# Side-chain requirements of a nanobody against an Actinomyces UPF0033 protein

A surface that mixes exposed hydrophobic groups with clustered carboxylates poses a double problem: a binder must cover the former without leaving the latter short of water or polar partners. The target, a UPF0033 domain-containing protein from Actinomyces, presented such a surface along a helix and the neighbouring strand and loop.

Target sequence: MRTVLETTGQVCPFPVIEAEEAMEDLDIGDELVIGFDCTQGTQSLPAWAADNGYTVTEFERTGDAAWTITVRK

Starting nanobody: QVQLVETGGGLVQPGGSLRLSCTASGFLIEDYLTNWVRQAPGKGLEWLSSILRKSGKELYADSVKGRFTISRDNAKNTLYLQMNSLQPDDTAVYFCAKFEYRPNSPSESYWGQGTQVTVSS

Backbone model:
Amino acid sequence: MRTVLETTGQVCPFPVIEAEEAMEDLDIGDELVIGFDCTQGTQSLPAWAADNGYTVTEFERTGDAAWTITVRK
Amino acid sequence: QVQLVETGGGLVQPGGSLRLSCTASGFLIEDYLTNWVRQAPGKGLEWLSSILRKSGKELYADSVKGRFTISRDNAKNTLYLQMNSLQPDDTAVYFCAKFEYRPNSPSESYWGQGTQVTVSS
């Protein structure tokens, strides 16, 4: 199962906070696709994933200061 | 109609304590990600603390860990922030905010008008 969490327009660290919230609805093996445009998210989201034992499966830039990261629970 | 109203701000001396309240209307606080954020004069927004919807897990910014405590009273539909050991750099307008997580849709945020906290001798 793949779920999209769109957080563009929100300041850091809210993309991480919303990602923690969203993971509570997912099962092991599900993927969360996180859209964000807060620059610190490029460091904080991978670190958050590692701290929780989640796997980053995709990470790409989608605009001048916009990114998408996919994290498997 | 979604509404958040912060109260409990005021003037306090350094080392003092305050408890802020955020009373919600139009939704149940237990059903959403709820947050405290502050804005010091001339500064950007600083996230302080959150309660996650399902688990009730409390998150804190490093700057307030050990001094501030978030809580909620679902019967009163109210979010609280207990602030201890206040210092002058805690002076700010304090906001509560509700975030609506919607899978596969843009998330939305709703904010109160804020309550002023001033820490000064």

Numbering is sequential along each chain. Initially, the nanobody's framework covered target Phe14 and Ile17, CDR2 faced the acidic end of the helix, and CDR3 reached the strand. All structures and binding effects were predicted; no binder was made or assayed.

## 1. Position 57

Binder lysine 57, which formed a salt bridge with target Glu20, was mutated to arginine. Predicted binding was essentially unchanged, and the starting design remained the current lead. Arginine made the same bridge, suggesting that either cation served.

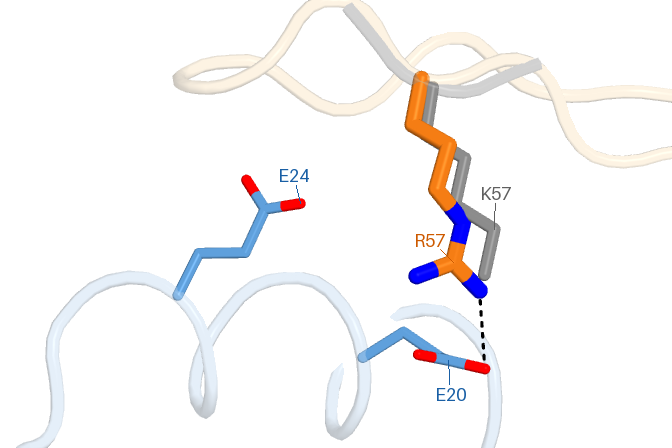
Lysine 57 to arginine beside target Glu20 and Glu24, with the old side chain gray, the new one orange and target residues blue. Each close-up shows one of several predicted models, with close polar atoms joined by dashes; some don't hold up in repeat predictions, and the text doesn't count them.

## 2. Positions 35 and 52

This trial combined asparagine 35 to phenylalanine with leucine 52 to arginine. The asparagine had touched target Phe14, and the leucine Glu20, Glu21 and Glu24. The result was a far poorer predicted binder. It could not be placed reliably on the target, so contacts offered no explanation.

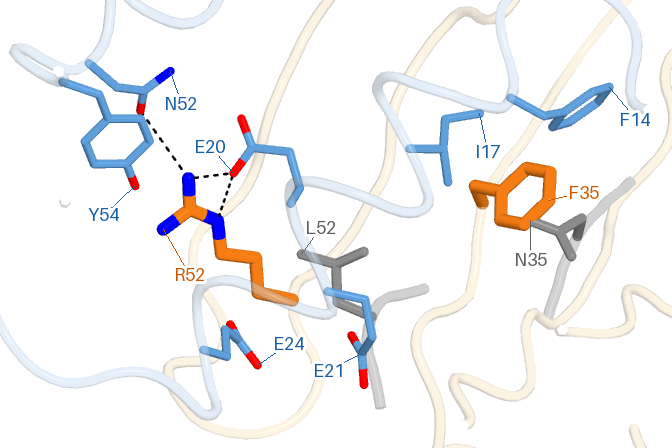
Asparagine 35 to phenylalanine and leucine 52 to arginine, with target residues including Phe14, Ile17, Glu20, Glu21 and Glu24.

## 3. Position 101

In CDR3, tyrosine 101, which rested against target Leu5 and Ala22, was mutated to valine. The variant was predicted to bind more tightly and became the current lead. Valine lay against target Glu18 and Glu21, while binder Ser107 lost its hydrogen bonds to the target's Glu6 backbone. A compact side chain may have fitted the helix well enough to outweigh that loss.

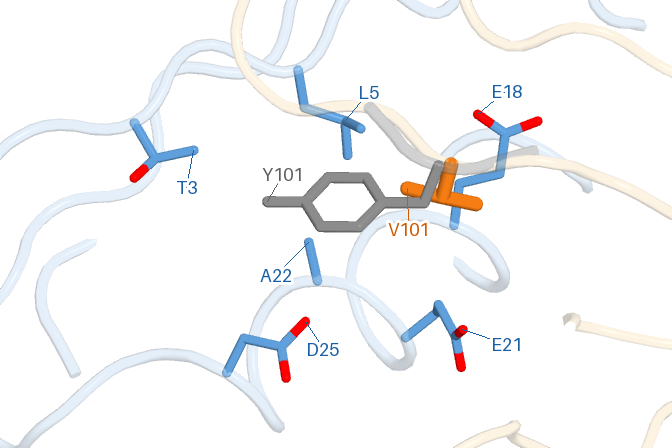
Tyrosine 101 to valine, with target Leu5, Glu18, Glu21 and Ala22.

## 4. Positions 30 and 106

Glutamate 30 to arginine accompanied proline 106 to histidine. The glutamate had no persistent target contact, and the proline only grazed target Glu6. Together they gave a predicted gain, and both were carried forward. His106 packed against Glu6 and hydrogen-bonded to target Thr8, whereas Arg30 found no steady partner. Elsewhere, the binder's Lys54 backbone gained a bond to target Glu24, and its Leu33 and Asn35 lost some packing. The histidine contacts or the more positive charge near an acidic target could have helped, but neither was isolated.

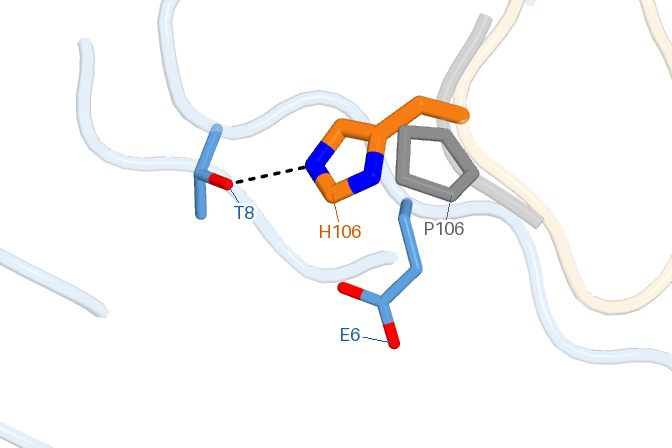
Proline 106 to histidine, with target Glu6 and Thr8.

## 5. Position 104

Binder asparagine 104, hydrogen-bonded to the target's Val4 backbone through both side chain and main chain, was mutated to glycine. The prediction hardly moved, and asparagine was kept. The main-chain bond survived and binder Pro103 settled against target Thr3, so the side chain appeared dispensable.

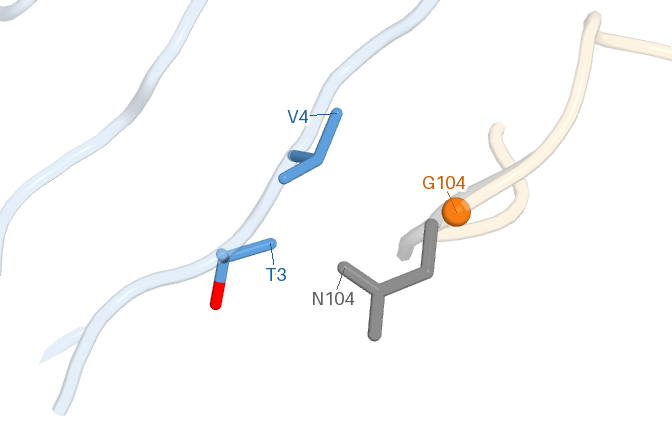
Asparagine 104 to glycine, with target Thr3 and Val4.

## 6. Positions 59 and 103

Leucine 59 to phenylalanine was paired with proline 103 to aspartate. The leucine had contacted target Ile17, and the proline had brushed Thr3 and Val4. A large predicted loss followed. Phe59 reached target Ile17 and Glu20, Asp103 made no lasting contact, and the binder lost interactions including the salt bridge from its Lys57 to Glu20. Crowding by the ring or repulsion of the added carboxylate could have been responsible.

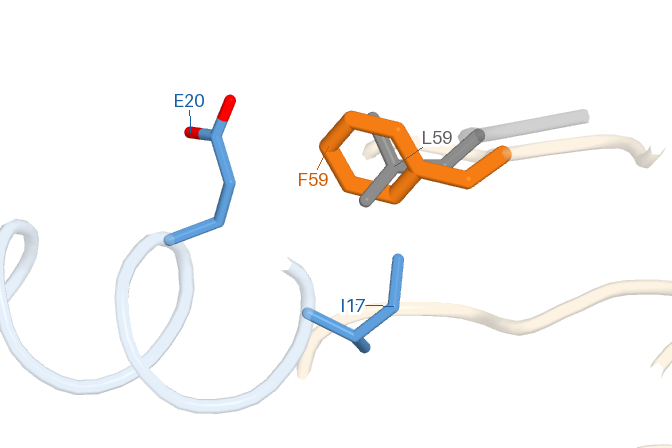
Leucine 59 to phenylalanine, with target Ile17 and Glu20.

## 7. Positions 101 and 106

Valine 101 to tyrosine was combined with histidine 106 to arginine. Valine had touched target Glu18 and Glu21, and histidine Glu6 and Thr8. This design was predicted to bind more weakly than the current lead. Tyrosine returned to target Leu5 and Ala22, while arginine hydrogen-bonded to Thr8 without packing against Glu6. Trial 3 suggested that tyrosine contributed to the loss, leaving arginine's effect uncertain.

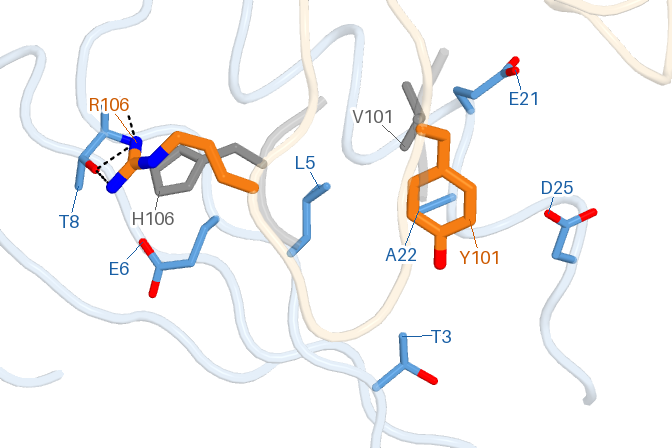
Valine 101 to tyrosine and histidine 106 to arginine, with target Leu5, Glu6, Thr8, Glu21 and Ala22.

## 8. Position 53

Arginine 53 in CDR2, salt-bridged to target Glu21 and Asp25, was mutated to histidine. The variant was a poorer predicted binder. Histidine packed against and hydrogen-bonded to Glu21, but the bridges disappeared. Shorter and mostly neutral, it probably could not replace arginine's charge pairing.

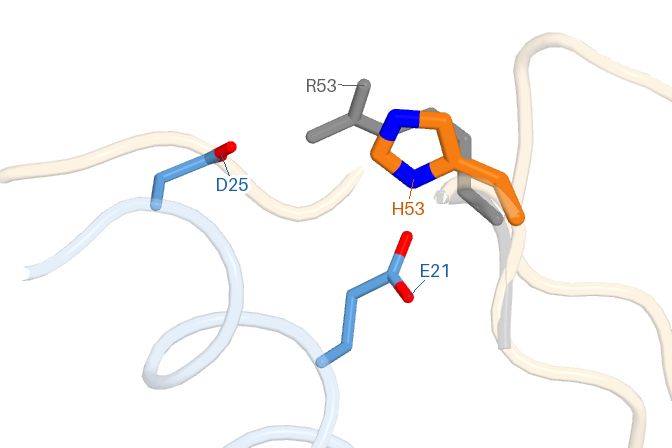
Arginine 53 to histidine, with target Glu21 and Asp25.

## 9. Position 55

Binder serine 55, whose hydroxyl and backbone hydrogen-bonded to target Glu24, was mutated to glycine. Predicted binding weakened. Glycine kept only marginal contact with Glu24, plausibly because the hydroxyl was gone and a more flexible turn held the backbone less well.

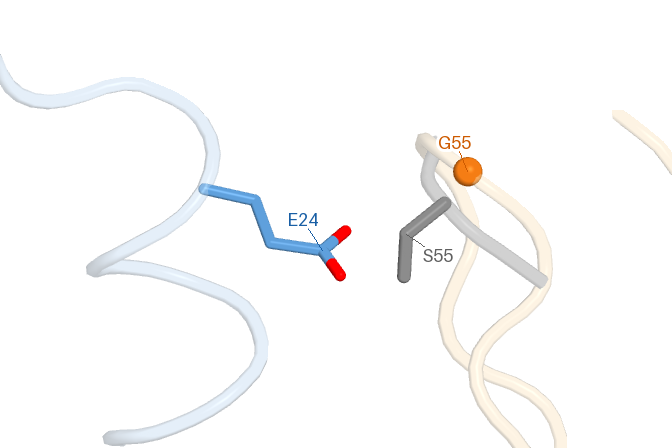
Serine 55 to glycine, with target Glu24.

## 10. Position 35

Asparagine 35 to phenylalanine was next made alone. In the current lead, the asparagine lightly touched target Phe14 and Ile17. The mutant was predicted to bind far more weakly. Its ring packed against Phe14 and CDR3 gained some packing, but binder His106 lost its bond to target Thr8. Added bulk may have shifted the nanobody, and this mutation alone could have accounted for the loss in trial 2.

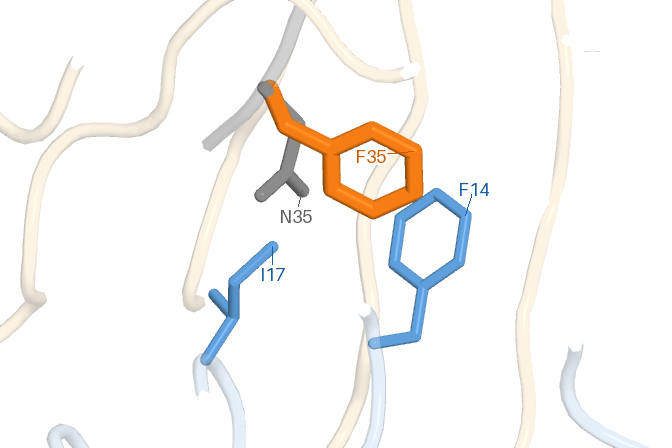
Asparagine 35 to phenylalanine, with target Phe14 and Ile17.

## 11. Position 35

Asparagine 35 to tryptophan altered the same light contact with target Phe14 and Ile17. The predicted loss was large. Tryptophan lay against both, but binder Phe99 left Phe14, and binder His106 lost its interactions with target Glu6 and Thr8. Both aromatic replacements thus appeared too bulky for this position.

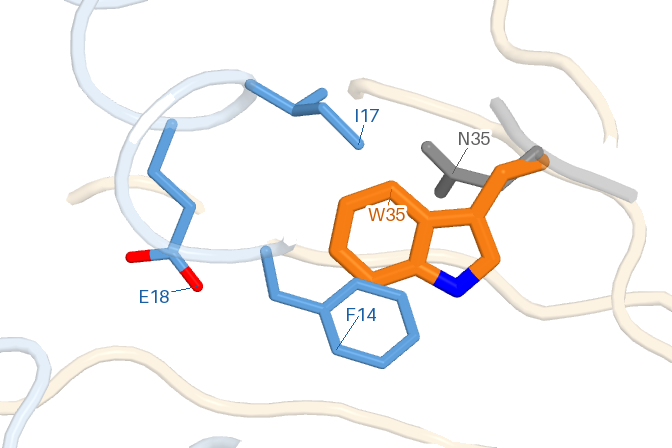
Asparagine 35 to tryptophan, with target Phe14, Ile17 and Glu18.

## 12. Position 107

Binder serine 107, hydrogen-bonded to target Glu18, was mutated to threonine. The two designs were comparable predicted binders, so serine stayed. Threonine kept the bond and added packing against Glu18, perhaps offset by the loss of the bond between binder His106 and target Thr8.

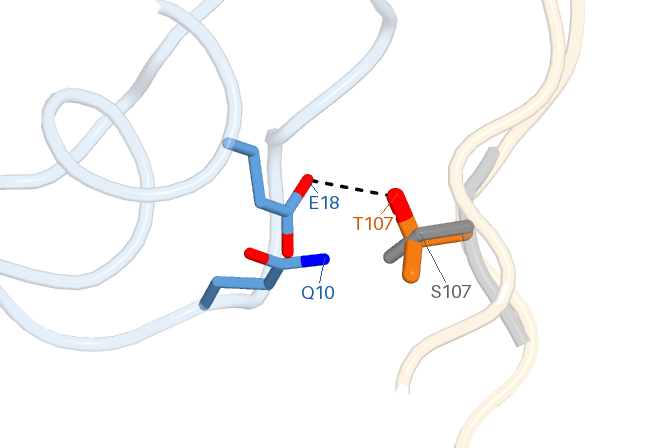
Serine 107 to threonine, with target Gln10 and Glu18.

## 13. Positions 105 and 106

Serine 105 to asparagine came with histidine 106 to asparagine. Serine had skimmed target Val4 and Glu6, while histidine had engaged Glu6 and Thr8. The pair produced a predicted loss. Both asparagines scarcely reached Glu6, making the missing histidine contacts a likely cause, although the mutations were not separated.

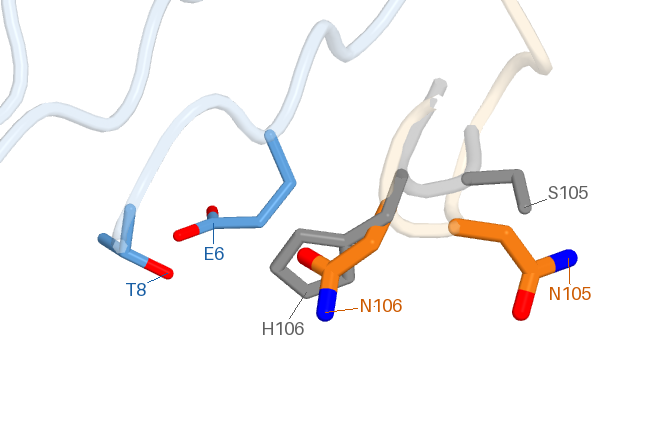
Serine 105 and histidine 106 to asparagine, with target Glu6 and Thr8.

## 14. Positions 33 and 57

Leucine 33 to arginine was joined by lysine 57 to threonine. Leucine had rested on target Ile17 and Glu21, and lysine had paired with Glu20. The design was a much poorer predicted binder. No dependable binding geometry emerged, so burial of arginine and removal of the salt bridge remained conjectural causes.

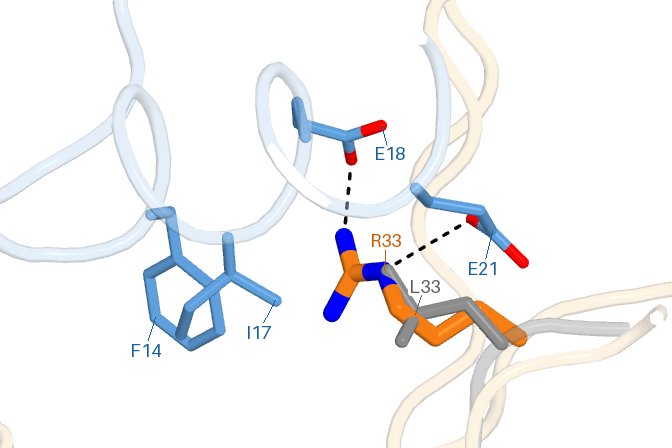
Leucine 33 to arginine, with target Phe14, Ile17, Glu18 and Glu21.

## 15. Position 33

Leucine 33 to lysine changed only the residue lying on target Ile17 and Glu21. Binding was predicted to be far weaker. Lysine retained those contacts and added a salt bridge to target Glu18, yet binder Phe99, Val101 and His106 all lost packing. The bridge probably could not repay the cost of desolvating a charge and disturbing CDR3.

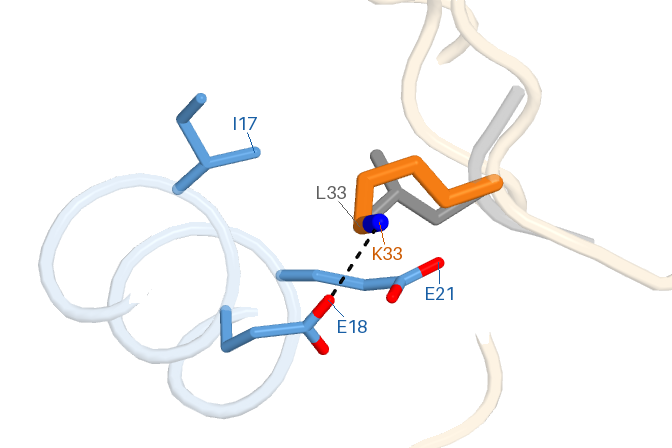
Leucine 33 to lysine, with target Ile17, Glu18 and Glu21.

## 16. Positions 52 and 106

Leucine 52 to arginine was combined with histidine 106 to asparagine. Leucine had lain across target Glu20, Glu21 and Glu24, and histidine had contacted Glu6 and Thr8. The outcome was a large predicted loss. Arginine formed salt bridges with Glu20 and Glu21, but binder Lys54 and Ser55 lost their backbone bonds to Glu24, and Asn106 only grazed Glu6. Arginine may have displaced the CDR2 turn, although it was never examined alone.

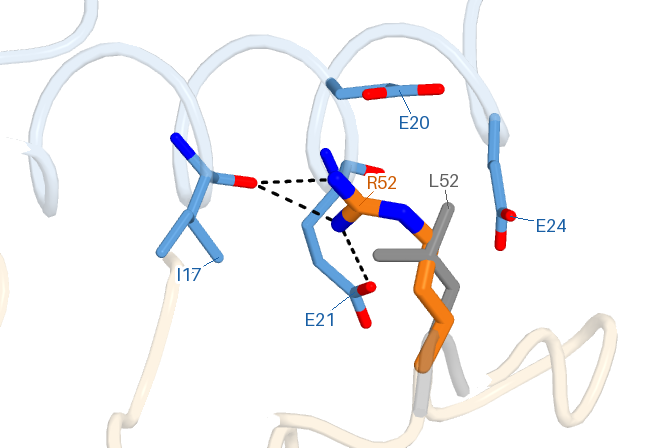
Leucine 52 to arginine, with target Ile17, Glu20, Glu21 and Glu24.

## 17. Position 109

Binder serine 109, which had no consistent target contact, was mutated to glutamine. The variant was a better predicted binder and became the current lead. Glutamine hydrogen-bonded to target Gln10, its greater length presumably spanning a gap that serine could not.

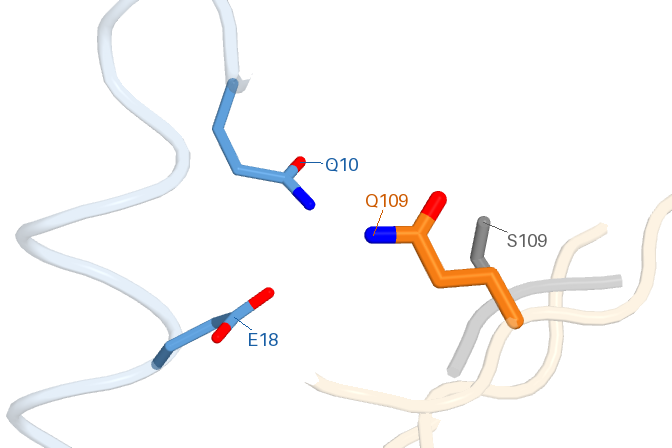
Serine 109 to glutamine, with target Gln10 and Glu18.

## The final design and the preferences of the site

The best design came from trial 17 and carried glutamate 30 to arginine, tyrosine 101 to valine, proline 106 to histidine and serine 109 to glutamine. It was a far better predicted binder than the starting nanobody, with a confidently modelled interface.

Final sequence: QVQLVETGGGLVQPGGSLRLSCTASGFLIRDYLTNWVRQAPGKGLEWLSSILRKSGKELYADSVKGRFTISRDNAKNTLYLQMNSLQPDDTAVYFCAKFEVRPNSHSEQYWGQGTQVTVSS

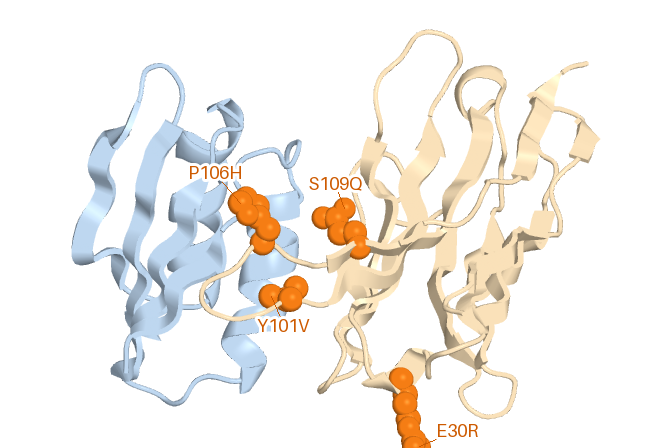
The final complex, with the target pale blue, the binder pale orange and side chains differing from the start as orange spheres.

The predictions favored a hydrophobic centre, with binder Leu33, Val37, Trp47 and Phe99 covering the patch around target Phe14 and Ile17, and the modestly sized Asn35 alongside. At the acidic end of the helix, they favored Leu52 for packing, the Ser55 hydroxyl, and long cations at binder positions 53, 54 and 57. In CDR3, the preferred combination was a compact Val101, backbone pairing at 104, and hydrogen-bonding side chains at 106, 107 and 109.

The changes to avoid were aromatic bulk at binder position 35, removal of the polar contacts at 53 and 55, and cations in place of leucine at 33 and possibly 52. Despite the target's acidity, new salt bridges brought no predicted gain where they came at the expense of a packed leucine.